# A minibinder on the helical surface of a Cupriavidus DUF1039 protein

A phenylalanine, set on a helix among leucines, alanines and a pair of histidines, was the landmark of this site on the DUF1039 domain-containing protein from Cupriavidus respiraculi. The starting design was a minibinder of 90 residues in four helices. All structures and binding effects described here were inferred by computation, not observed.

Target sequence: MLDRDTRKLLAELAFAAAHHRLRKEVRTFLDVLDLLIEDVEDREATRAYLHFQLGELHEATACLPGCRPDLARTLSHMIALQRGSAPTARPIR

Starting binder: MSDEEKRAKANAFRAALYERLVASGEFSPEQVGKLIDSFVILFLLVNGLEDIEEDGEADEEVTDEDWEALRKEFRSSAPYGFIAAIRDLN

Backbone model:
Amino acid sequence: MLDRDTRKLLAELAFAAAHHRLRKEVRTFLDVLDLLIEDVEDREATRAYLHFQLGELHEATACLPGCRPDLARTLSHMIALQRGSAPTARPIR
Amino acid sequence: MSDEEKRAKANAFRAALYERLVASGEFSPEQVGKLIDSFVILFLLVNGLEDIEEDGEADEEVTDEDWEALRKEFRSSAPYGFIAAIRDLN
Repeated sequence: MLDRDTRKLLAELAFAAAHHRLRKEVRTFLDVLDLLIEDVEDREATRAYLHFQLGELHEATACLPGCRPDLARTLSHMIALQRGSAPTARPIR
Repeated sequence: MSDEEKRAKANAFRAALYERLVASGEFSPEQVGKLIDSFVILFLLVNGLEDIEEDGEADEEVTDEDWEALRKEFRSSAPYGFIAAIRDLN
């Protein structure tokens, strides 16, 4: 069984890999994420974040229904900004 | 800390992490290898190192304080706000 401190370290490595956009490494962590984060809602939020950092916005969006609501709102906003869903520019006239 | 000291720490952590991953029984040999490779790449990146010696000797035991310092290092290299929201990490 993986001890708690090692699980925390691996999860922290996953976030670092995502921050630096290291595709292979993020996929390694995605494959084992169920072993790293126990709380389902936090785990799905983490999964969405990892996909988001790789530019995999469809996959990130698919995680949102399972996310903790506060994180889902934050992630939804981040995804919308990345897709260029900013308010429509008004005609100058 | 000198680059040589950082490399020695990297080798000690790699060996200790490998032992923990194998002892857990949760990972295939392939998964263990990928996790260790990921650790090495991230350690090099965060510490500004180009490499660690593959044959580097890992004589010293890794203490609980060493593990805690390592975790803090990686937390500081990632987005603070999102990590802080994940309860399992706090």

That landmark, target Phe15, faced the binder's fourth helix. Each round altered the parent sequence, meaning the best design up to that point.

## Helix 4 and the margins of the interface

Round 1 introduced L44A+D88R. Binder Leu44, in helix 2, had no lasting target contact, while Asp88, in helix 4, lay against target Ile37 and hydrogen-bonded to the backbone of Glu38 and Asp39. The pair came out ahead in the prediction and was carried forward. Ala44 stayed clear of the target, and Arg88 sat near target Arg68, a like-charge pairing that hardly explained the gain. Removing a carboxylate from an acidic stretch may have helped, as may the accompanying rearrangement of helix 4 contacts, but neither substitution was tested alone.

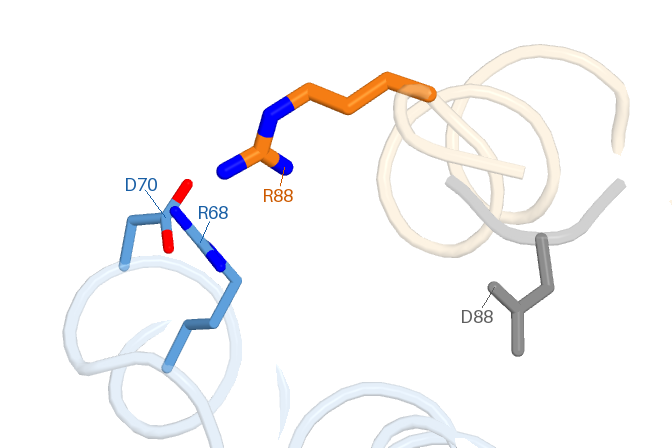
D88R beside target Arg68 and Asp70, with the old binder laid onto the new pose, the old side chain gray, the new one orange and target residues blue. In every panel, a dashed line is a polar contact in that particular model; only those that persist from model to model count as bonds in the text.

Round 2 tried L17Q in helix 1, where the leucine grazed target Thr6 and Leu9. The calculation disfavored it. Gln17 kept only a faint contact with Leu9, and a polar amide probably suited this partly hydrophobic margin less well.

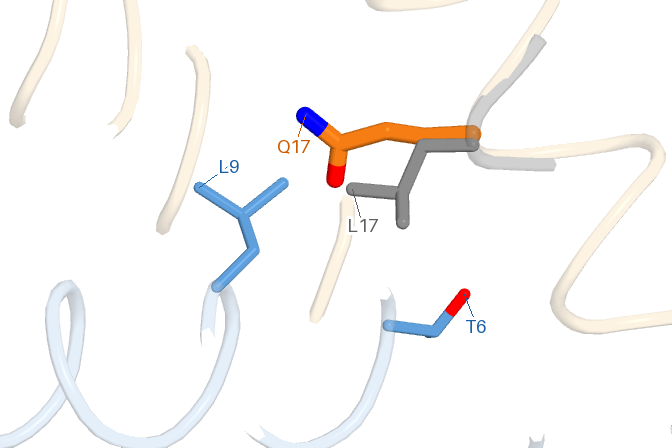
L17Q with target Thr6 and Leu9.

In round 3, L45P+R87K replaced a helix 2 leucine resting on target His20 and a helix 4 arginine lying against target Phe15. The variant underperformed by a wide margin in silico. Neither new residue held a steady contact. Proline, which lacks the amide hydrogen a helix needs, was the likelier culprit, though the lysine could have contributed.

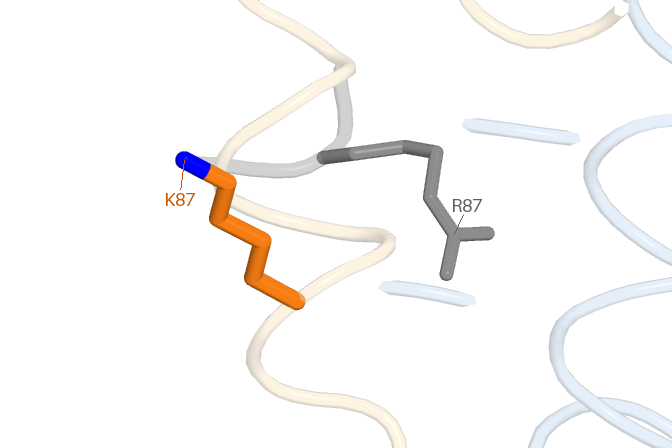
R87K, with the old binder laid onto the new pose and no target residue close enough to draw.

Round 4 combined L17Q+R88E, changing the leucine near target Thr6 and Leu9 and the arginine near target Arg68. This came out behind in the prediction. Gln17 brushed target Leu9, Leu10 and Leu13. Glu88 recovered the backbone hydrogen bonds once made by Asp88, but put its charge beside target Glu38 and Asp42. Repulsion was plausible, yet L17Q had already been disfavored alone, so the glutamate's share remained uncertain.

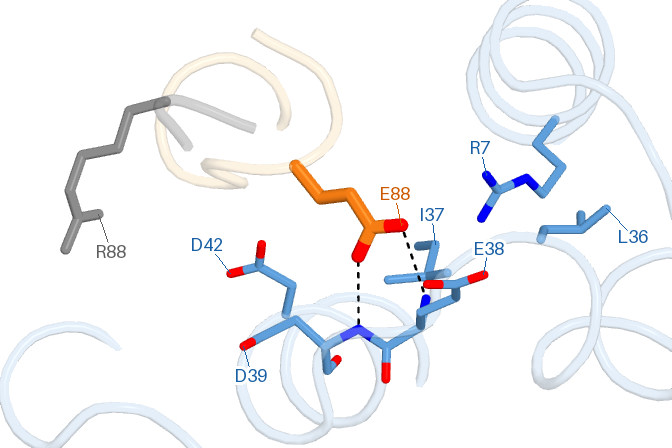
R88E with target Arg7, Leu36, Ile37, Glu38, Asp39 and Asp42, the old binder laid onto the new pose.

## The loop after helix 1 and the surrounding rim

Round 5 made F27M+R71Y. Binder Phe27, in the loop, touched target Leu2, Val32 and Leu35. Arg71, in helix 3, lay along target Lys8 and Leu9 and formed a salt bridge with Glu12. The pair was predicted to be harmless, but without a gain the parent sequence stayed. Met27 let go of Val32, while Tyr71 kept touching Lys8 and Glu12 without the bridge. Relief of repulsion from Lys8, or new salt bridges from binder Arg87 and Arg88, may have compensated.

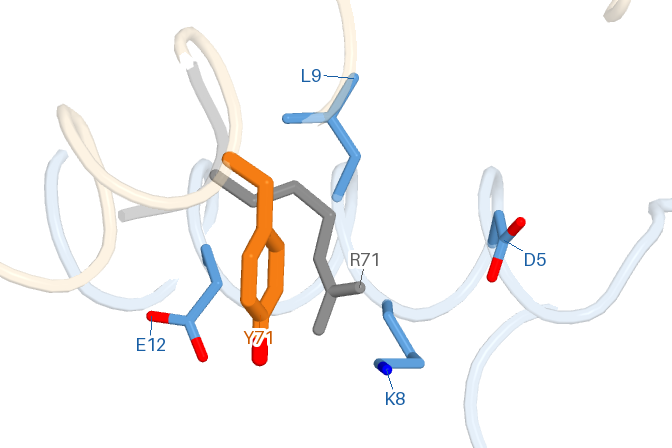
R71Y with target Asp5, Lys8, Leu9 and Glu12.

E26I, in round 6, changed a loop glutamate that leaned on target Met1 and Leu35. The prediction came out level. Ile26 retained only Leu35, suggesting that neither the charge nor the Met1 contact mattered much.

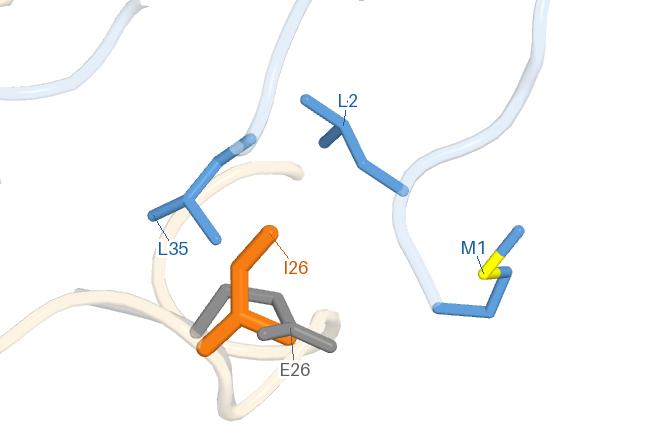
E26I with target Met1, Leu2 and Leu35.

Round 7 used I86V to shorten a helix 4 side chain touching target Phe15 and Ala45. The calculation showed no real preference. Val86 still met Phe15 and now reached target Leu71, so the smaller branched hydrophobe apparently served about as well.

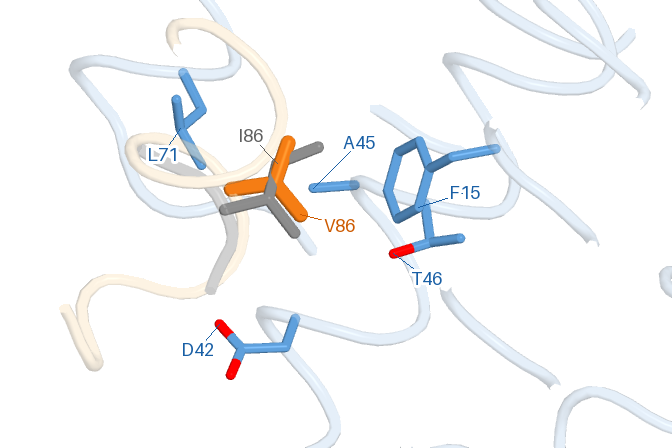
I86V among target Phe15, Asp42, Ala45, Thr46 and Leu71.

Round 8 brought N11I+G33D, in helices 1 and 2, where neither original residue had a stable target partner. The variant performed much like the parent sequence in silico. Both replacements also stayed off the target, which probably accounted for the indifference.

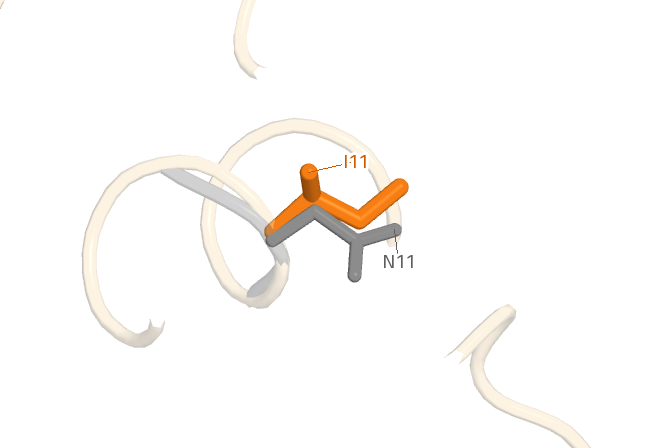
N11I, with no target residue near enough to be shown.

## Helix 2 and its neighbors

In round 9, L45T replaced the leucine against target His20. It was predicted to be harmless, though not an improvement. Thr45 preserved that contact, so leucine itself seemed dispensable, consistent with a backbone problem for the earlier proline.

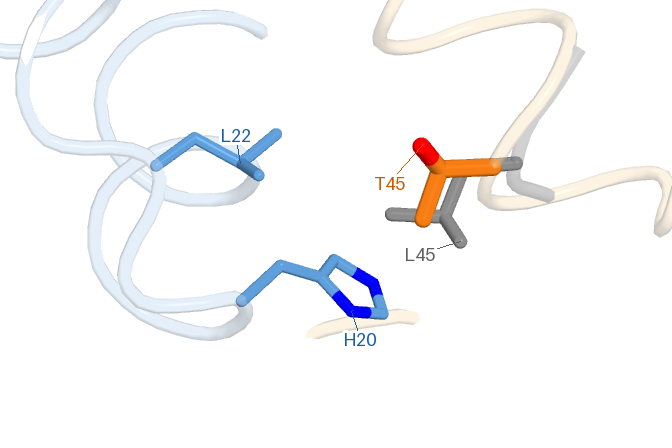
L45T with target His20 and Leu22.

Round 10 tested L35F, at a helix 2 leucine seated against target Thr28 and Phe29. It underperformed in silico. Phe35 kept both partners and added target Leu10 and Val32, while binder Glu26 lost target Leu35 and binder Arg87 lost target Phe15. The ring may have been too bulky for a space already well filled, disturbing the fit elsewhere.

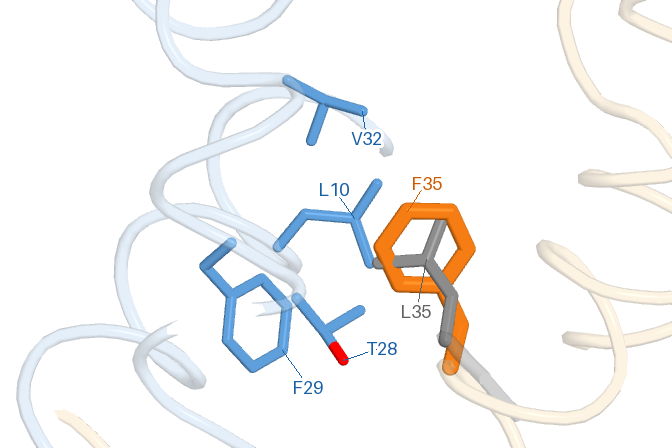
L35F among target Leu10, Thr28, Phe29 and Val32.

Round 11 returned, with F27I, to the loop ring spanning target Leu2, Val32 and Leu35. The calculation neither favored nor disfavored it. Ile27 held only Leu2, which suggested that the ring's wider reach added little.

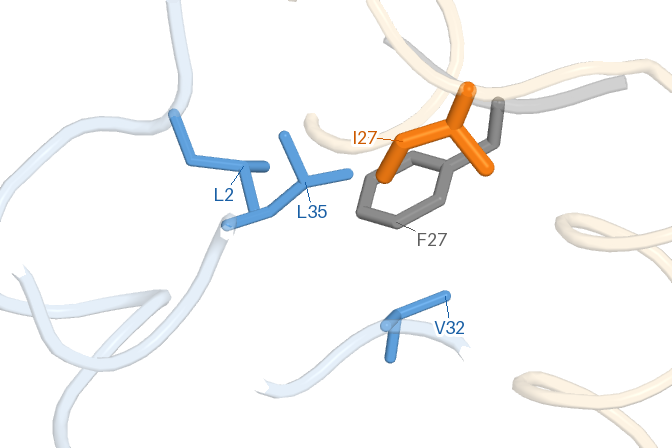
F27I with target Leu2, Val32 and Leu35.

Round 12 paired K34R+F74R. Binder Lys34, in helix 2, had rested on target Thr28, and Phe74, in helix 3, on target Leu13. The combination was predicted to be harmful. Arg34 gained a hydrogen bond to Thr28 and a salt bridge to target Asp31, but Arg74 only skimmed target Leu9, Glu12 and Leu13, and binder Arg71 lost its bridge to Glu12. Putting a charge on the leucine patch probably outweighed the new polar contacts, although the two effects were not separated.

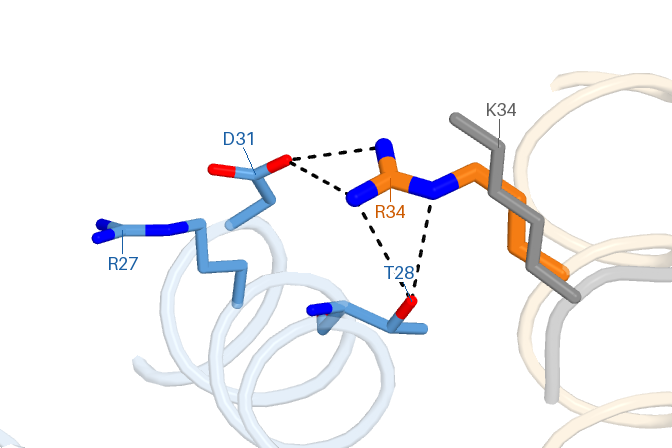
K34R with target Arg27, Thr28 and Asp31.

## Helix 3 and the loops around the target's first helix

Round 13 placed S77D in helix 3, where the serine lightly touched target Ala16, His19 and His20. The prediction was essentially unchanged, and the substitution was not kept. Asp77 made a backbone hydrogen bond with His19 and another hydrogen bond to His20, perhaps just repaying the cost of stripping water from a carboxylate.

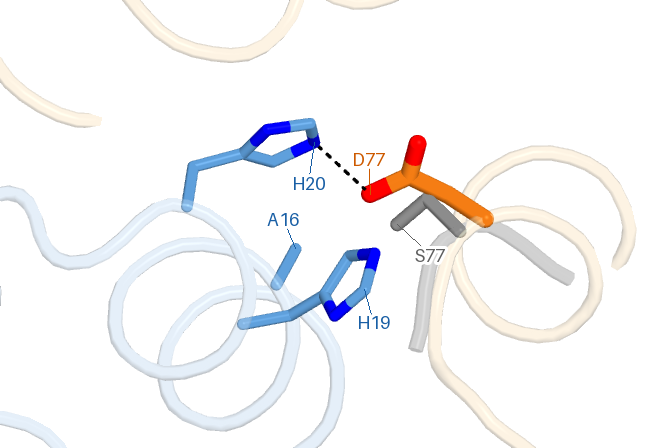
S77D with target Ala16, His19 and His20.

In round 14, L89I altered the binder's tail, where the leucine had only glancing contact with target Arg68. It outperformed the parent sequence in silico and replaced it. Ile89 settled against target Arg7, Lys8 and Ile37. Elsewhere, binder Phe74 and Ser77 gained target Ala16, while binder Phe82 gave up target Thr74 and Leu75. The beta-branched side chain may have fitted better between Ile37 and the aliphatic stems of the basic residues, anchoring the tail in a new position.

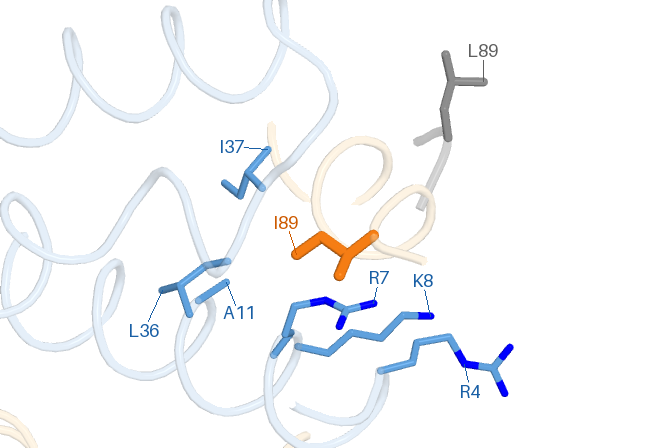
L89I with target Arg4, Arg7, Lys8, Ala11, Leu36 and Ile37, the old binder laid onto the new pose.

Round 15 applied L70T+F74Y to helix 3. Binder Leu70 had covered target Leu9, and Phe74 now lay across target Glu12, Leu13 and Ala16. The calculation strongly disfavored the pair. Thr70 scarcely reached Leu9, Tyr74 shifted to Leu9 and Leu13, and binder Ser77 and Ala78 lost contacts along the same target helix. Two hydroxyls on a nonpolar face, together with a shorter side chain, probably unsettled the packing, but neither substitution could be blamed alone.

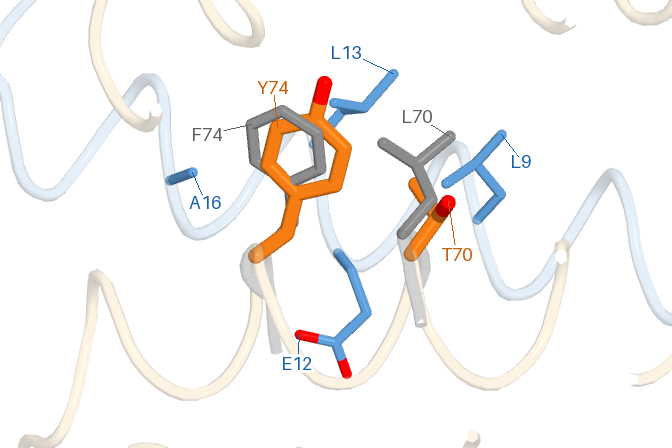
L70T+F74Y with target Leu9, Glu12, Leu13 and Ala16.

Round 16 made F27T, again replacing the loop ring that met target Leu2, Val32 and Leu35. It came out about even in the prediction. Thr27 merely brushed Leu35, while binder Glu26 hydrogen-bonded to the Leu2 backbone and binder Gln31 took up Val32. Those neighbors may have made up for the missing ring.

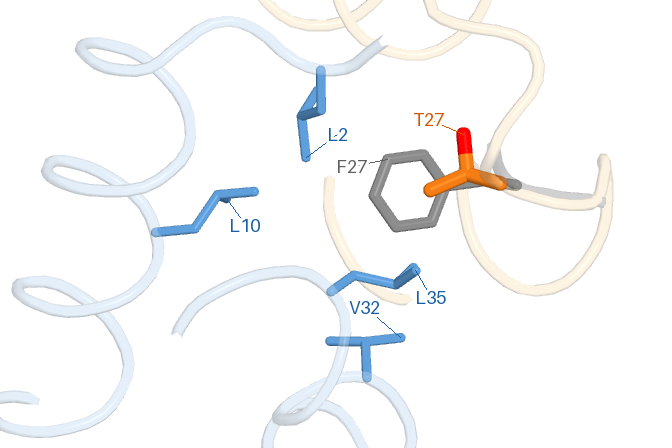
F27T with target Leu2, Leu10, Val32 and Leu35.

## The interface as a whole

The best design carried L44A+D88R+L89I. It came out far ahead of the start in the prediction, with a confidently modelled interface in which binder Arg88 now formed a salt bridge with target Asp42.

Final binder: MSDEEKRAKANAFRAALYERLVASGEFSPEQVGKLIDSFVILFALVNGLEDIEEDGEADEEVTDEDWEALRKEFRSSAPYGFIAAIRRIN

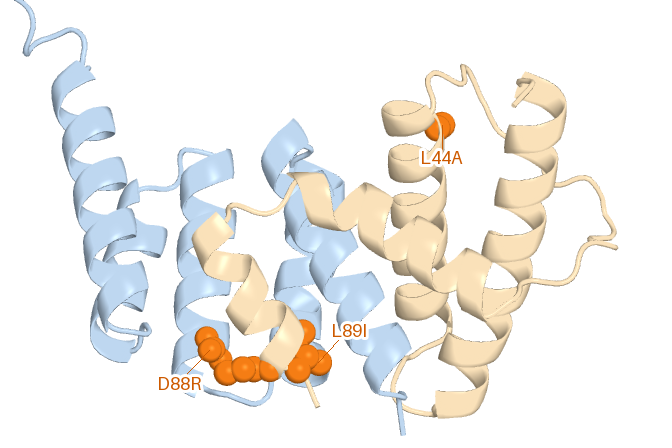
The final complex, with the target pale blue, the binder pale orange and side chains that differ from the start as orange spheres.

The predictions favored a binder that laid nonpolar side chains along the target's first helix. Binder Trp67 and Leu70 covered target Leu9, binder Phe39, Leu42 and Phe74 covered target Leu13, and binder Ala78, Pro79, Phe82 and Ile86 surrounded target Phe15. Binder Arg71 and Arg75 paired with target Glu12. Many of these positions were never varied, so their importance rested on modelled contacts alone.

Among the binder positions tested, the calculation preferred leucine at 17 and 35, leucine and phenylalanine kept at 70 and 74, isoleucine at 89, and arginine at 88 in company with alanine at 44. It accepted valine at 86, threonine at 45 and changes at 26, 27 and 77. It argued against glutamine at 17 and aromatic bulk at 35 and, on the evidence of paired substitutions, against proline in helix 2 and polar or charged groups on the hydrophobic face of helix 3.